Mutating a helical minibinder against LolA

A tyrosine on a short helix marked one rim of the binding site on LolA, the carrier that ferries lipoproteins to the bacterial outer membrane. Beside it lay a hydrophobic hollow bordered by polar and charged residues. Structures and outcomes here were all computed, each effect being a model's prediction for the interface and not a measurement.

Target sequence: MRSIVFLIFFISVMVQAQTKMSAPEAQSLKTLVKNQALTTKTISSDFTQYKHLDFLSNDIITKGTLAFKTPNLVKWEYVDPYKYTVIFRNETLYINDEGKKNQVDMGSNKLFKQLNSLIINSIKGDMFDDEAFNIEYFKTDTNSLVYFIPKDKKSSKYIDAFHITFNSKGDVVEVKMIEPSGDFTKIVFTNKELNKPLADAIFTN

Starting binder, the first lead: MSKKAKIAIYIAILFFYIDDIIPTVNYSSKNLSGSEKEKFEEYMERRAEILTELFEDLIELLEEFEEEEQ

Co-folded model of the target and the binder:
């Protein structure tokens, strides 16, 4: 009994191990992810967000949904334990904070308009930017784990790294942002659906 | 490193710093009291300082990028 329990525990630890990708494996992942992003017109997903703060004994957990429709319709919605919705549509942010509605017109400010254009371009998914990041590629039995370490020295006061986990189809299943303090935000996506029709009415407040 | 690449990094960082605000404030108002609430208030003060610096850095990069496009 004890020997079998120790063997099972040891096997479980070995299954969670990660190894570096070879250069061909990394290139295959990059191509898969880029092609997936180029063909994606809609996204819908559930998410769970974990915020780890060192001074708290428990992580802050929030559940919600994400919707995207090309070229520029985005809805980020917290559902549990509170309701908070951000919709980006027609260069305007629409915010619903537990029924209190606000909006911010980003199209009337030149800097916000430029920022909006750059955000939309980042959604197109060429995230494997060796000019911007030192990128480390790892694999597990089922997933790919990629560490993005910014090359910009000034940014190191804000961030240590982004960690992104991809499944075998090249879909993002987890994103983690790690702060220099060791605090982090982790977002886990579940029930993700690509290219299912989404009505424009979903992106209204 | 190009200014476009730097701006992309700062946009990604800003998303996480802004996204964090509502969850943490909601958690604190419902769950914290005493010394934990005091530590949270200190955390939020430091957070506001970092966020201000982050916005200033991003605005500077956007202005420099706009100048290059002209």
């Amino acid at each position: 009994m004890r020997s079998i329990v120790f063997l099972i525990f040891f096997i479980s630890v070995m299954v969670q191990a990660q190894t570096k990708m070879s250069a061909p494996e990394a290139q295959s992942l990059k191509t898969l992810v880029k092609n997936q992003a180029l063909t994606t017109k809609t996204i819908s997903s559930d998410f769970t967000q974990y915020k780890h703060l060192d001074f708290l004994s428990n992580d802050i957990i929030t559940k919600g949904t994400l919707a995207f429709k090309t070229p520029n319709l985005v809805k980020w919605e917290y559902v549990d334990p509170y309701k908070y919705t951000v919709i980006f549509r027609n260069e305007t942010l629409y915010i619903n904070d537990e029924g209190k509605k606000n909006q911010v017109d980003m199209g009337s400010n030149k800097l916000f308009k430029q920022l909006n254009s750059l955000i939309i371009n980042s959604i197109k998914g060429d995230m494997f930017d060796d000019e911007a990041f030192n990128i480390e590629y790892f694999k597990t039995d089922t997933n790919s784990l990629v560490y993005f370490i910014p090359k910009d020295k000034k940014s190191s006061k804000y961030i240590d790294a982004f960690h992104i986990t991809f499944n075998s189809k090249g879909d993002v299943v987890e994103v983690k942002m790690i702060e220099p303090s060791g605090d982090f935000t982790k977002i886990v996506f579940t029930n993700k659906e690509l290219n299912k029709p989404l009505a424009d009415a979903i992106f209204t407040n | 490193m190009s200014k476009k690449a730097k701006i992309a990094i700062y946009i990604a960082i800003l998303f996480f710093y802004i996204d964090d605000i509502i969850p943490t404030v909601n958690y604190s108002s419902k769950n914290l009291s005493g010394s934990e609430k005091e530590k949270f208030e200190e955390y939020m003060e430091r957070r506001a300082e970092i966020l201000t610096e982050l916005f200033e850095d991003l605005i500077e990069l956007l202005e420099e990028f706009e100048e290059e496009e002209q």

The binder had two helices, the first lying in the hollow. Below, mutated residues are the binder's, and the partners they touch are the target's.

1. M1P, P23Q and N26H altered a methionine touching target E131, A132, K151 and D152, a proline against Y78 and Y82, and an asparagine against Y82. Neither candidate nor current lead was predicted to be the better binder. Q23 hydrogen-bonded to T62, Y78 and Y82, and H26 to D97, while P1 retained only K151 and D152. Gains and losses may have cancelled.

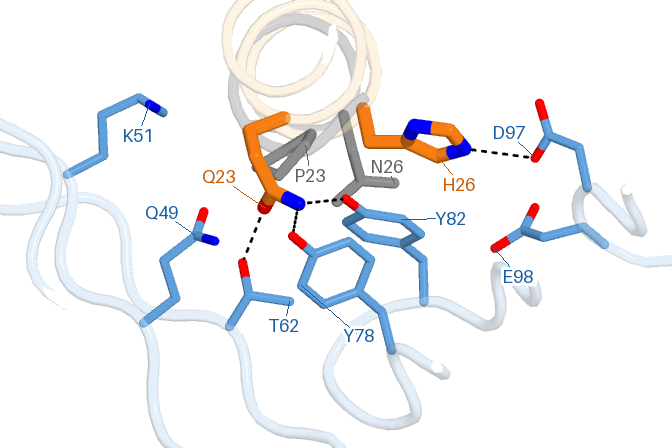
P23Q and N26H near target T62, Y78, Y82 and D97, with old side chains gray, new ones orange and target residues blue. Each close-up shows one of several predicted models, with close polar atoms joined by dashes; the text counts only contacts that most of the models share.

2. P23Q was paired with L54I, at a leucine that packed on target Y158 and bonded to it through the backbone. Against the current lead, the predicted result was a tie. Q23 hydrogen-bonded to Q49, T62, Y78 and Y82, and I54 kept only the packing. Such bonds replace bonds to water, so their net value may have been small.

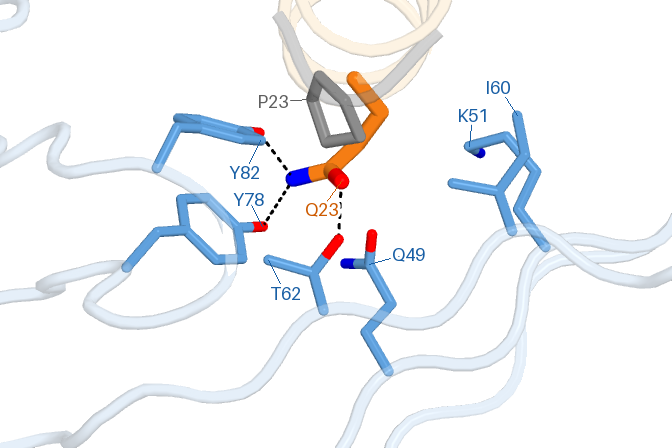
P23Q among target Q49, T62, Y78 and Y82.

3. Y17P, I22H and L58Y came together. Binder Y17 had bonded to the backbone of target Y158 and packed on Y158 and M177; I22 touched Y82 and Y84, and L58 grazed L115. The modelled interface bound worse. The pose shifted, with P17 against Q49 and T185, H22 against Y78 and Y84, and Y58 bonded to the L111 backbone. Proline probably strained the helix besides removing the tyrosine's contacts.

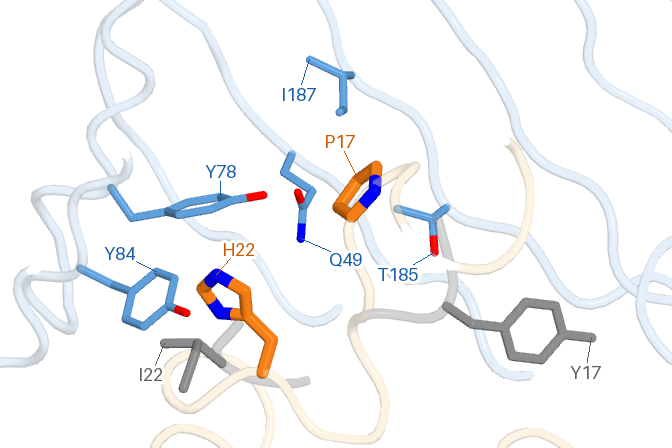
Y17P and I22H near target Q49, Y78, Y84 and T185, with the old binder laid onto the new pose.

4. N26H and R47Q changed the asparagine on target Y82 and an arginine that paired with E179 but lay near the positive K51. The candidate was expected to come out level with the current lead. H26 again reached D97, while Q47 only brushed E179. Losing an attraction and a repulsion together may have cost little.

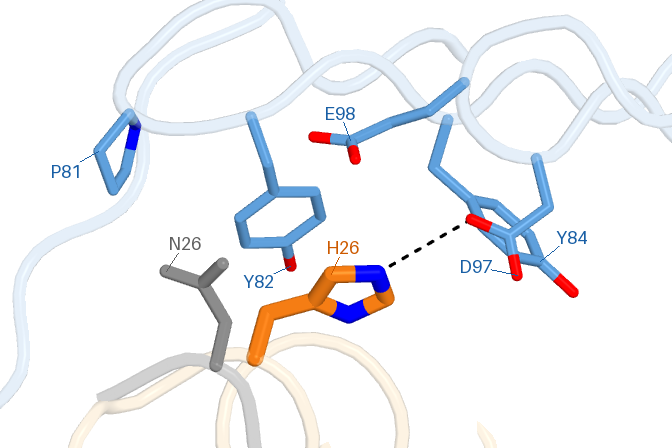
N26H near target Y82 and D97.

5. D19T, T24I and Y43I replaced an aspartate bonded to target Q49, W76 and Y78, a threonine on I60, and a tyrosine on L53 and F55. Of the two, the predicted better binder was the candidate, which became the current lead with all three mutations. T19 bonded to Q49 and Y78 through the backbone, I24 packed on K51, and I43 kept F55. Binder D20 gained a bond to T185. Removing a charge from aromatic surroundings plausibly helped, although no mutation was isolated.

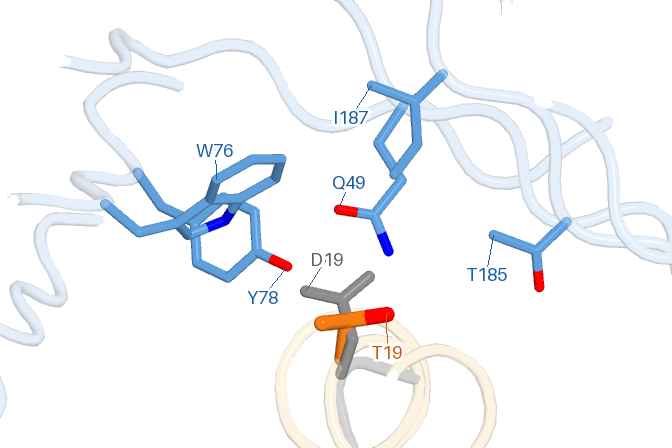
D19T near target Q49, W76 and Y78.

6. Y17T, P23L and E36A removed the tyrosine touching target Y158, M177 and now E179, the proline on T62 and Y78, and a glutamate skimming F55 and L56. Against the current lead, this was predicted to lose heavily. L23 added Q49 to the proline's contacts, but T17 and A36 had no lasting partner. Threonine was probably too short to stand in for tyrosine.

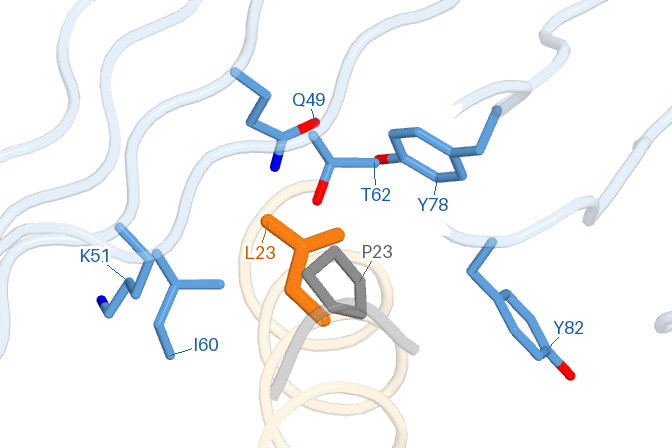
P23L near target Q49, T62 and Y78.

7. I7Y and A8T, at residues packing on target L118 and grazing S122 respectively, accompanied Y17F, at the tyrosine bonded to the Y158 backbone. The interface was computed to bind worse. Y7 moved to Q114, T8 brushed D129 and F133, and F17 retained only M177. The missing hydroxyl was a likely cause, as every replacement of Y17 lost that bond, though none was tested alone.

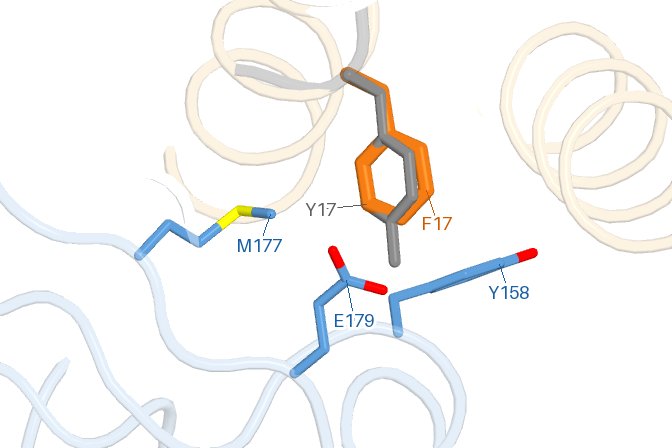
Y17F near target Y158, M177 and E179.

8. M1W, F16M and L54D changed the methionine on target A132, K151 and D152, a phenylalanine nestled among F162, V175, K176, M177 and T185, and the leucine on Y158. The candidate was expected to fall far behind the current lead. W1 lost A132, and M16 kept only M177 and T185, apparently underfilling the hollow. D54 put a charge against Y158, where hydrophobic isoleucine had been tolerated.

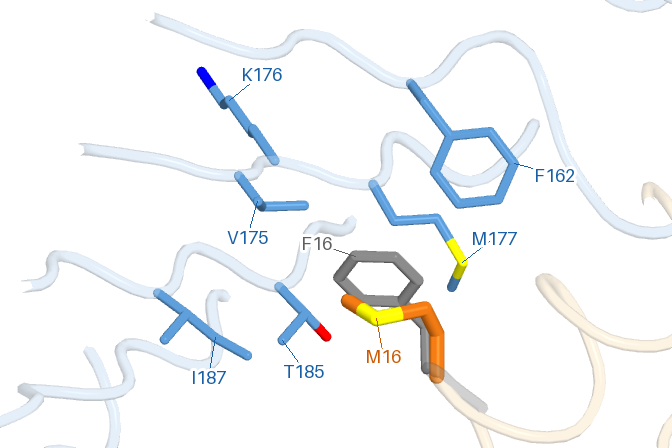
F16M near target F162, V175, M177 and T185.

9. K4F, D20N and F65Q replaced a lysine with no regular partner, an aspartate that salt-bridged target K51 and bonded to T185 near E179, and a phenylalanine grazing Q114 and L118. Of the two, the current lead was the better predicted binder. F4 gained L118, and Q65 only brushed Q114. N20 hydrogen-bonded to K51 and T185, but the salt bridge was gone, which may have outweighed any relief of repulsion from E179.

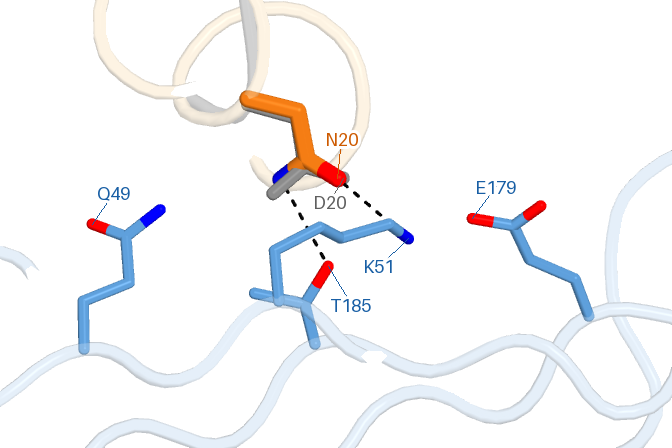
D20N near target K51, E179 and T185.

10. I13L altered a residue packed on target Y158, I159 and F162, and N26H revisited the contact with Y82. Predicted binding tied with the current lead. L13 kept all three partners and H26 added P81, although binder Y10 lost its hydrogen bonds. Leucine seemed an adequate substitute of equal size.

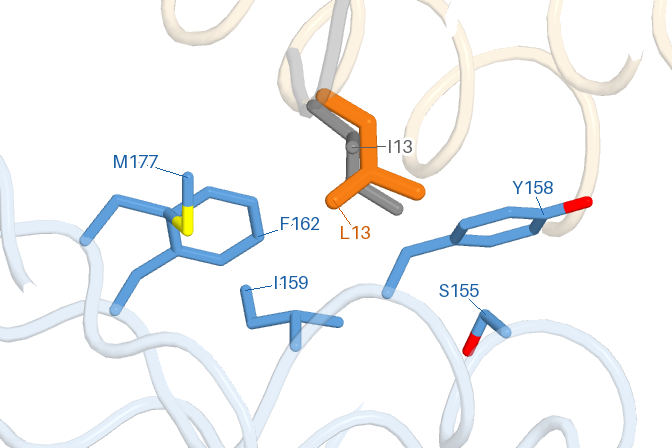
I13L near target Y158, I159 and F162.

11. I13L was next combined with T19S and P23Q, at the threonine bonded to target Q49 and Y78 and the proline on T62 and Y78. The modelled interface bound worse. L13 kept its partners and Q23 bonded to Q49, I60 and T62, but S19 hardly reached Q49 and Y78. Since the other two mutations had appeared in ties, suspicion fell on the loss of threonine's methyl group.

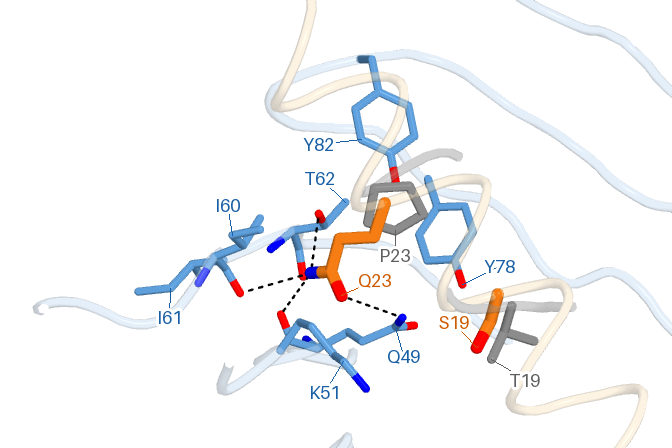
P23Q and T19S near target Q49, I60, T62 and Y78.

12. K6R, T19G and I24K changed a lysine grazing target D152, the same threonine, and the isoleucine on K51. The candidate was expected to finish far behind the current lead. R6 salt-bridged D152, G19 kept only the Y78 bond, and K24 packed on K51 and I60. Glycine may have loosened the helix, and the new lysine may have been repelled by K51.

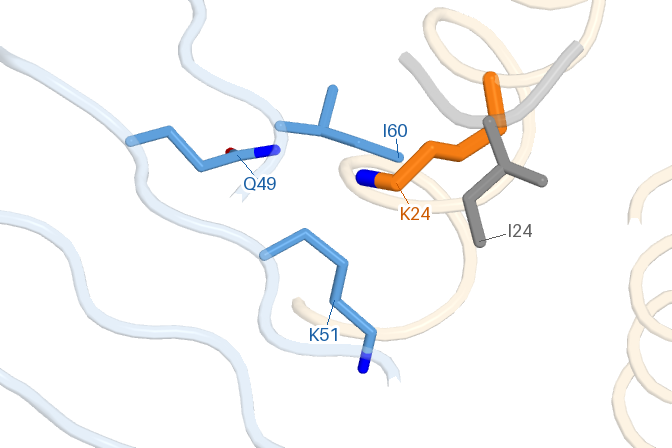
I24K near target Q49, K51 and I60.

13. E60S and E66Y removed two glutamates, one skimming target K154 and the other salt-bridged to K110. Neither candidate nor current lead was predicted to bind better. S60 had no lasting contact, and Y66 settled on Q114. The bridge to K110 appeared replaceable, as exposed ion pairs often are.

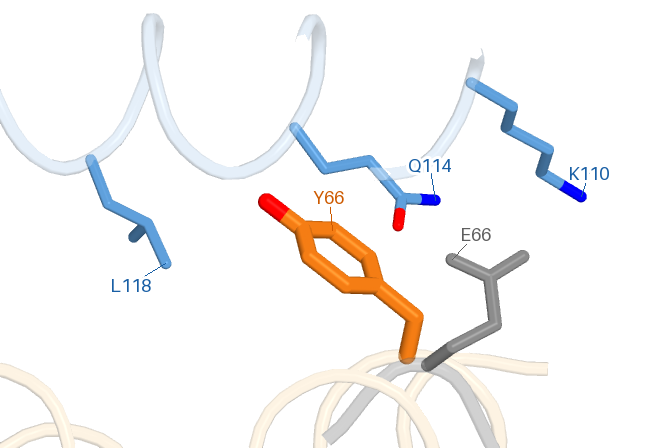
E66Y near target K110, Q114 and L118.

14. D20T, Y27D and F65M altered the aspartate held by target K51 and T185, a tyrosine on L56 and I60, and the phenylalanine near Q114 and L118. Against the current lead, a large loss was predicted. T20 lost its partners, D27 turned to Y82, and M65 packed on L118. Giving up both a salt bridge and aromatic cover for a hydrophobic patch probably contributed.

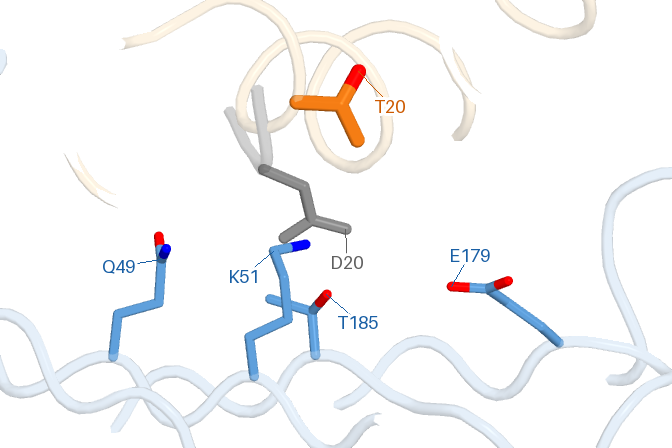
D20T near target K51, E179 and T185.

15. D57E and E66V changed an aspartate that salt-bridged target K154 and K157 and bonded to Y158, and the glutamate paired with K110. The interface was computed to bind better, and the candidate became the current lead with both mutations. E57 packed on and bridged K154, V66 touched Q114, and binder E53 now bonded to Y158. Glutamate suits helices better than aspartate does, but the contacts did not clearly explain the gain.

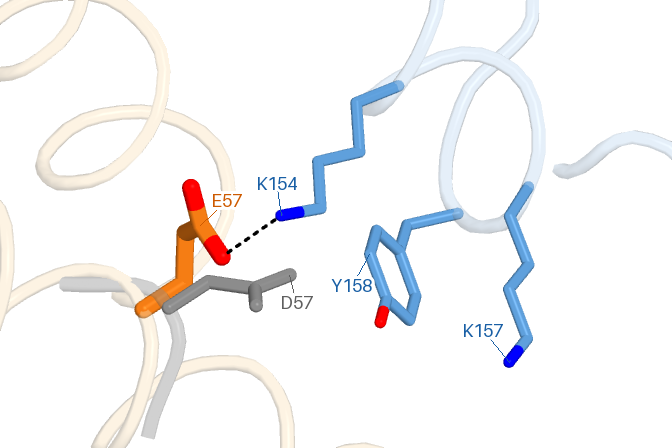
D57E near target K154, K157 and Y158.

16. F40T and E53S shortened a phenylalanine spanning target L53, F55, L56 and I60, and a glutamate engaging K157 and Y158. The candidate was expected to come out level with the current lead. T40 only grazed F55, and S53 kept packing on Y158. Neighbours may have compensated, as binder L32 and E36 reached L56, and E57 picked up K157.

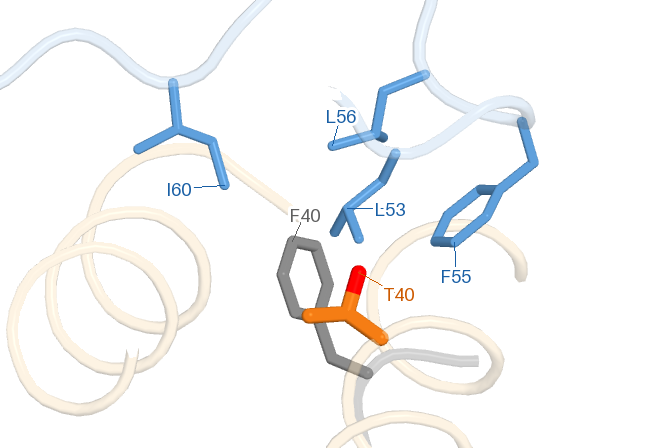
F40T near target L53, F55, L56 and I60.

17. M1V, I24F and N26M replaced the methionine on target E131, A132, K151 and D152, the isoleucine on K51, and the asparagine on Y82. Of the two, the current lead was predicted to bind better. F24 added L53 and M26 added P81, while V1 kept only K151 and binder S2 lost its bond to E131. M1P had also shed contacts yet tied, so the cause remained unclear.

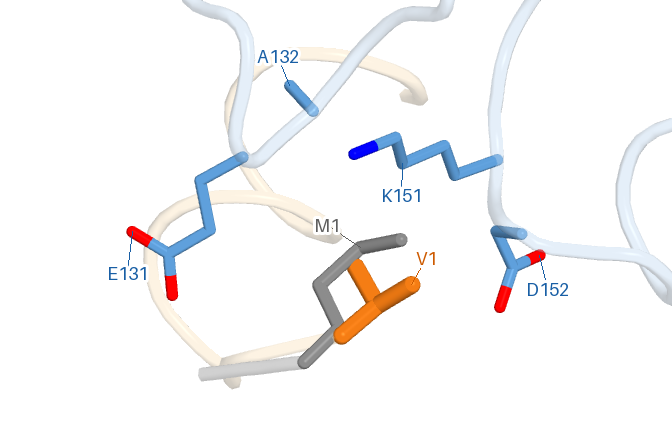
M1V near target E131, A132, K151 and D152.

The best design overall was candidate 15, carrying D19T, T24I, Y43I, D57E and E66V. Its interface was modelled with confidence and predicted to bind better than the starting one.

Final sequence: MSKKAKIAIYIAILFFYITDIIPIVNYSSKNLSGSEKEKFEEIMERRAEILTELFEELIELLEEFVEEEQ

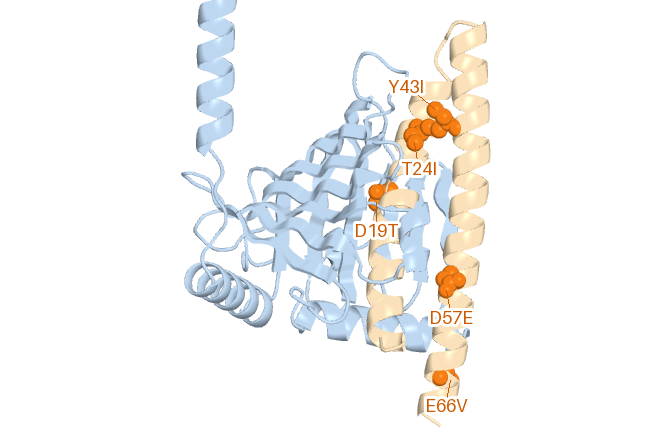
The final complex, with the target pale blue, the binder pale orange and side chains differing from the start as orange spheres.

Because mutations came in groups, the preferences at single positions were inferences. The predictions favored a core on the binder's first helix: phenylalanine at 16 against target F162, V175 and M177; tyrosine at 17, bonded to the Y158 backbone; threonine at 19 by Q49 and Y78; and aspartate at 20 for K51 and T185. Around it they favored aliphatic residues at 13, 24 and 54, tyrosine at 27 over L56 and I60, and glutamate at 57 facing K154. Positions 40, 47, 53 and 60 seemed more permissive, and extra hydrogen bonds from 23 or 26 brought no predicted gain. The changes to avoid were shrinking the core side chains, putting proline at 17 or glycine at 19, removing the charge at 20, and introducing aspartate at 27 or 54 or lysine beside target K51.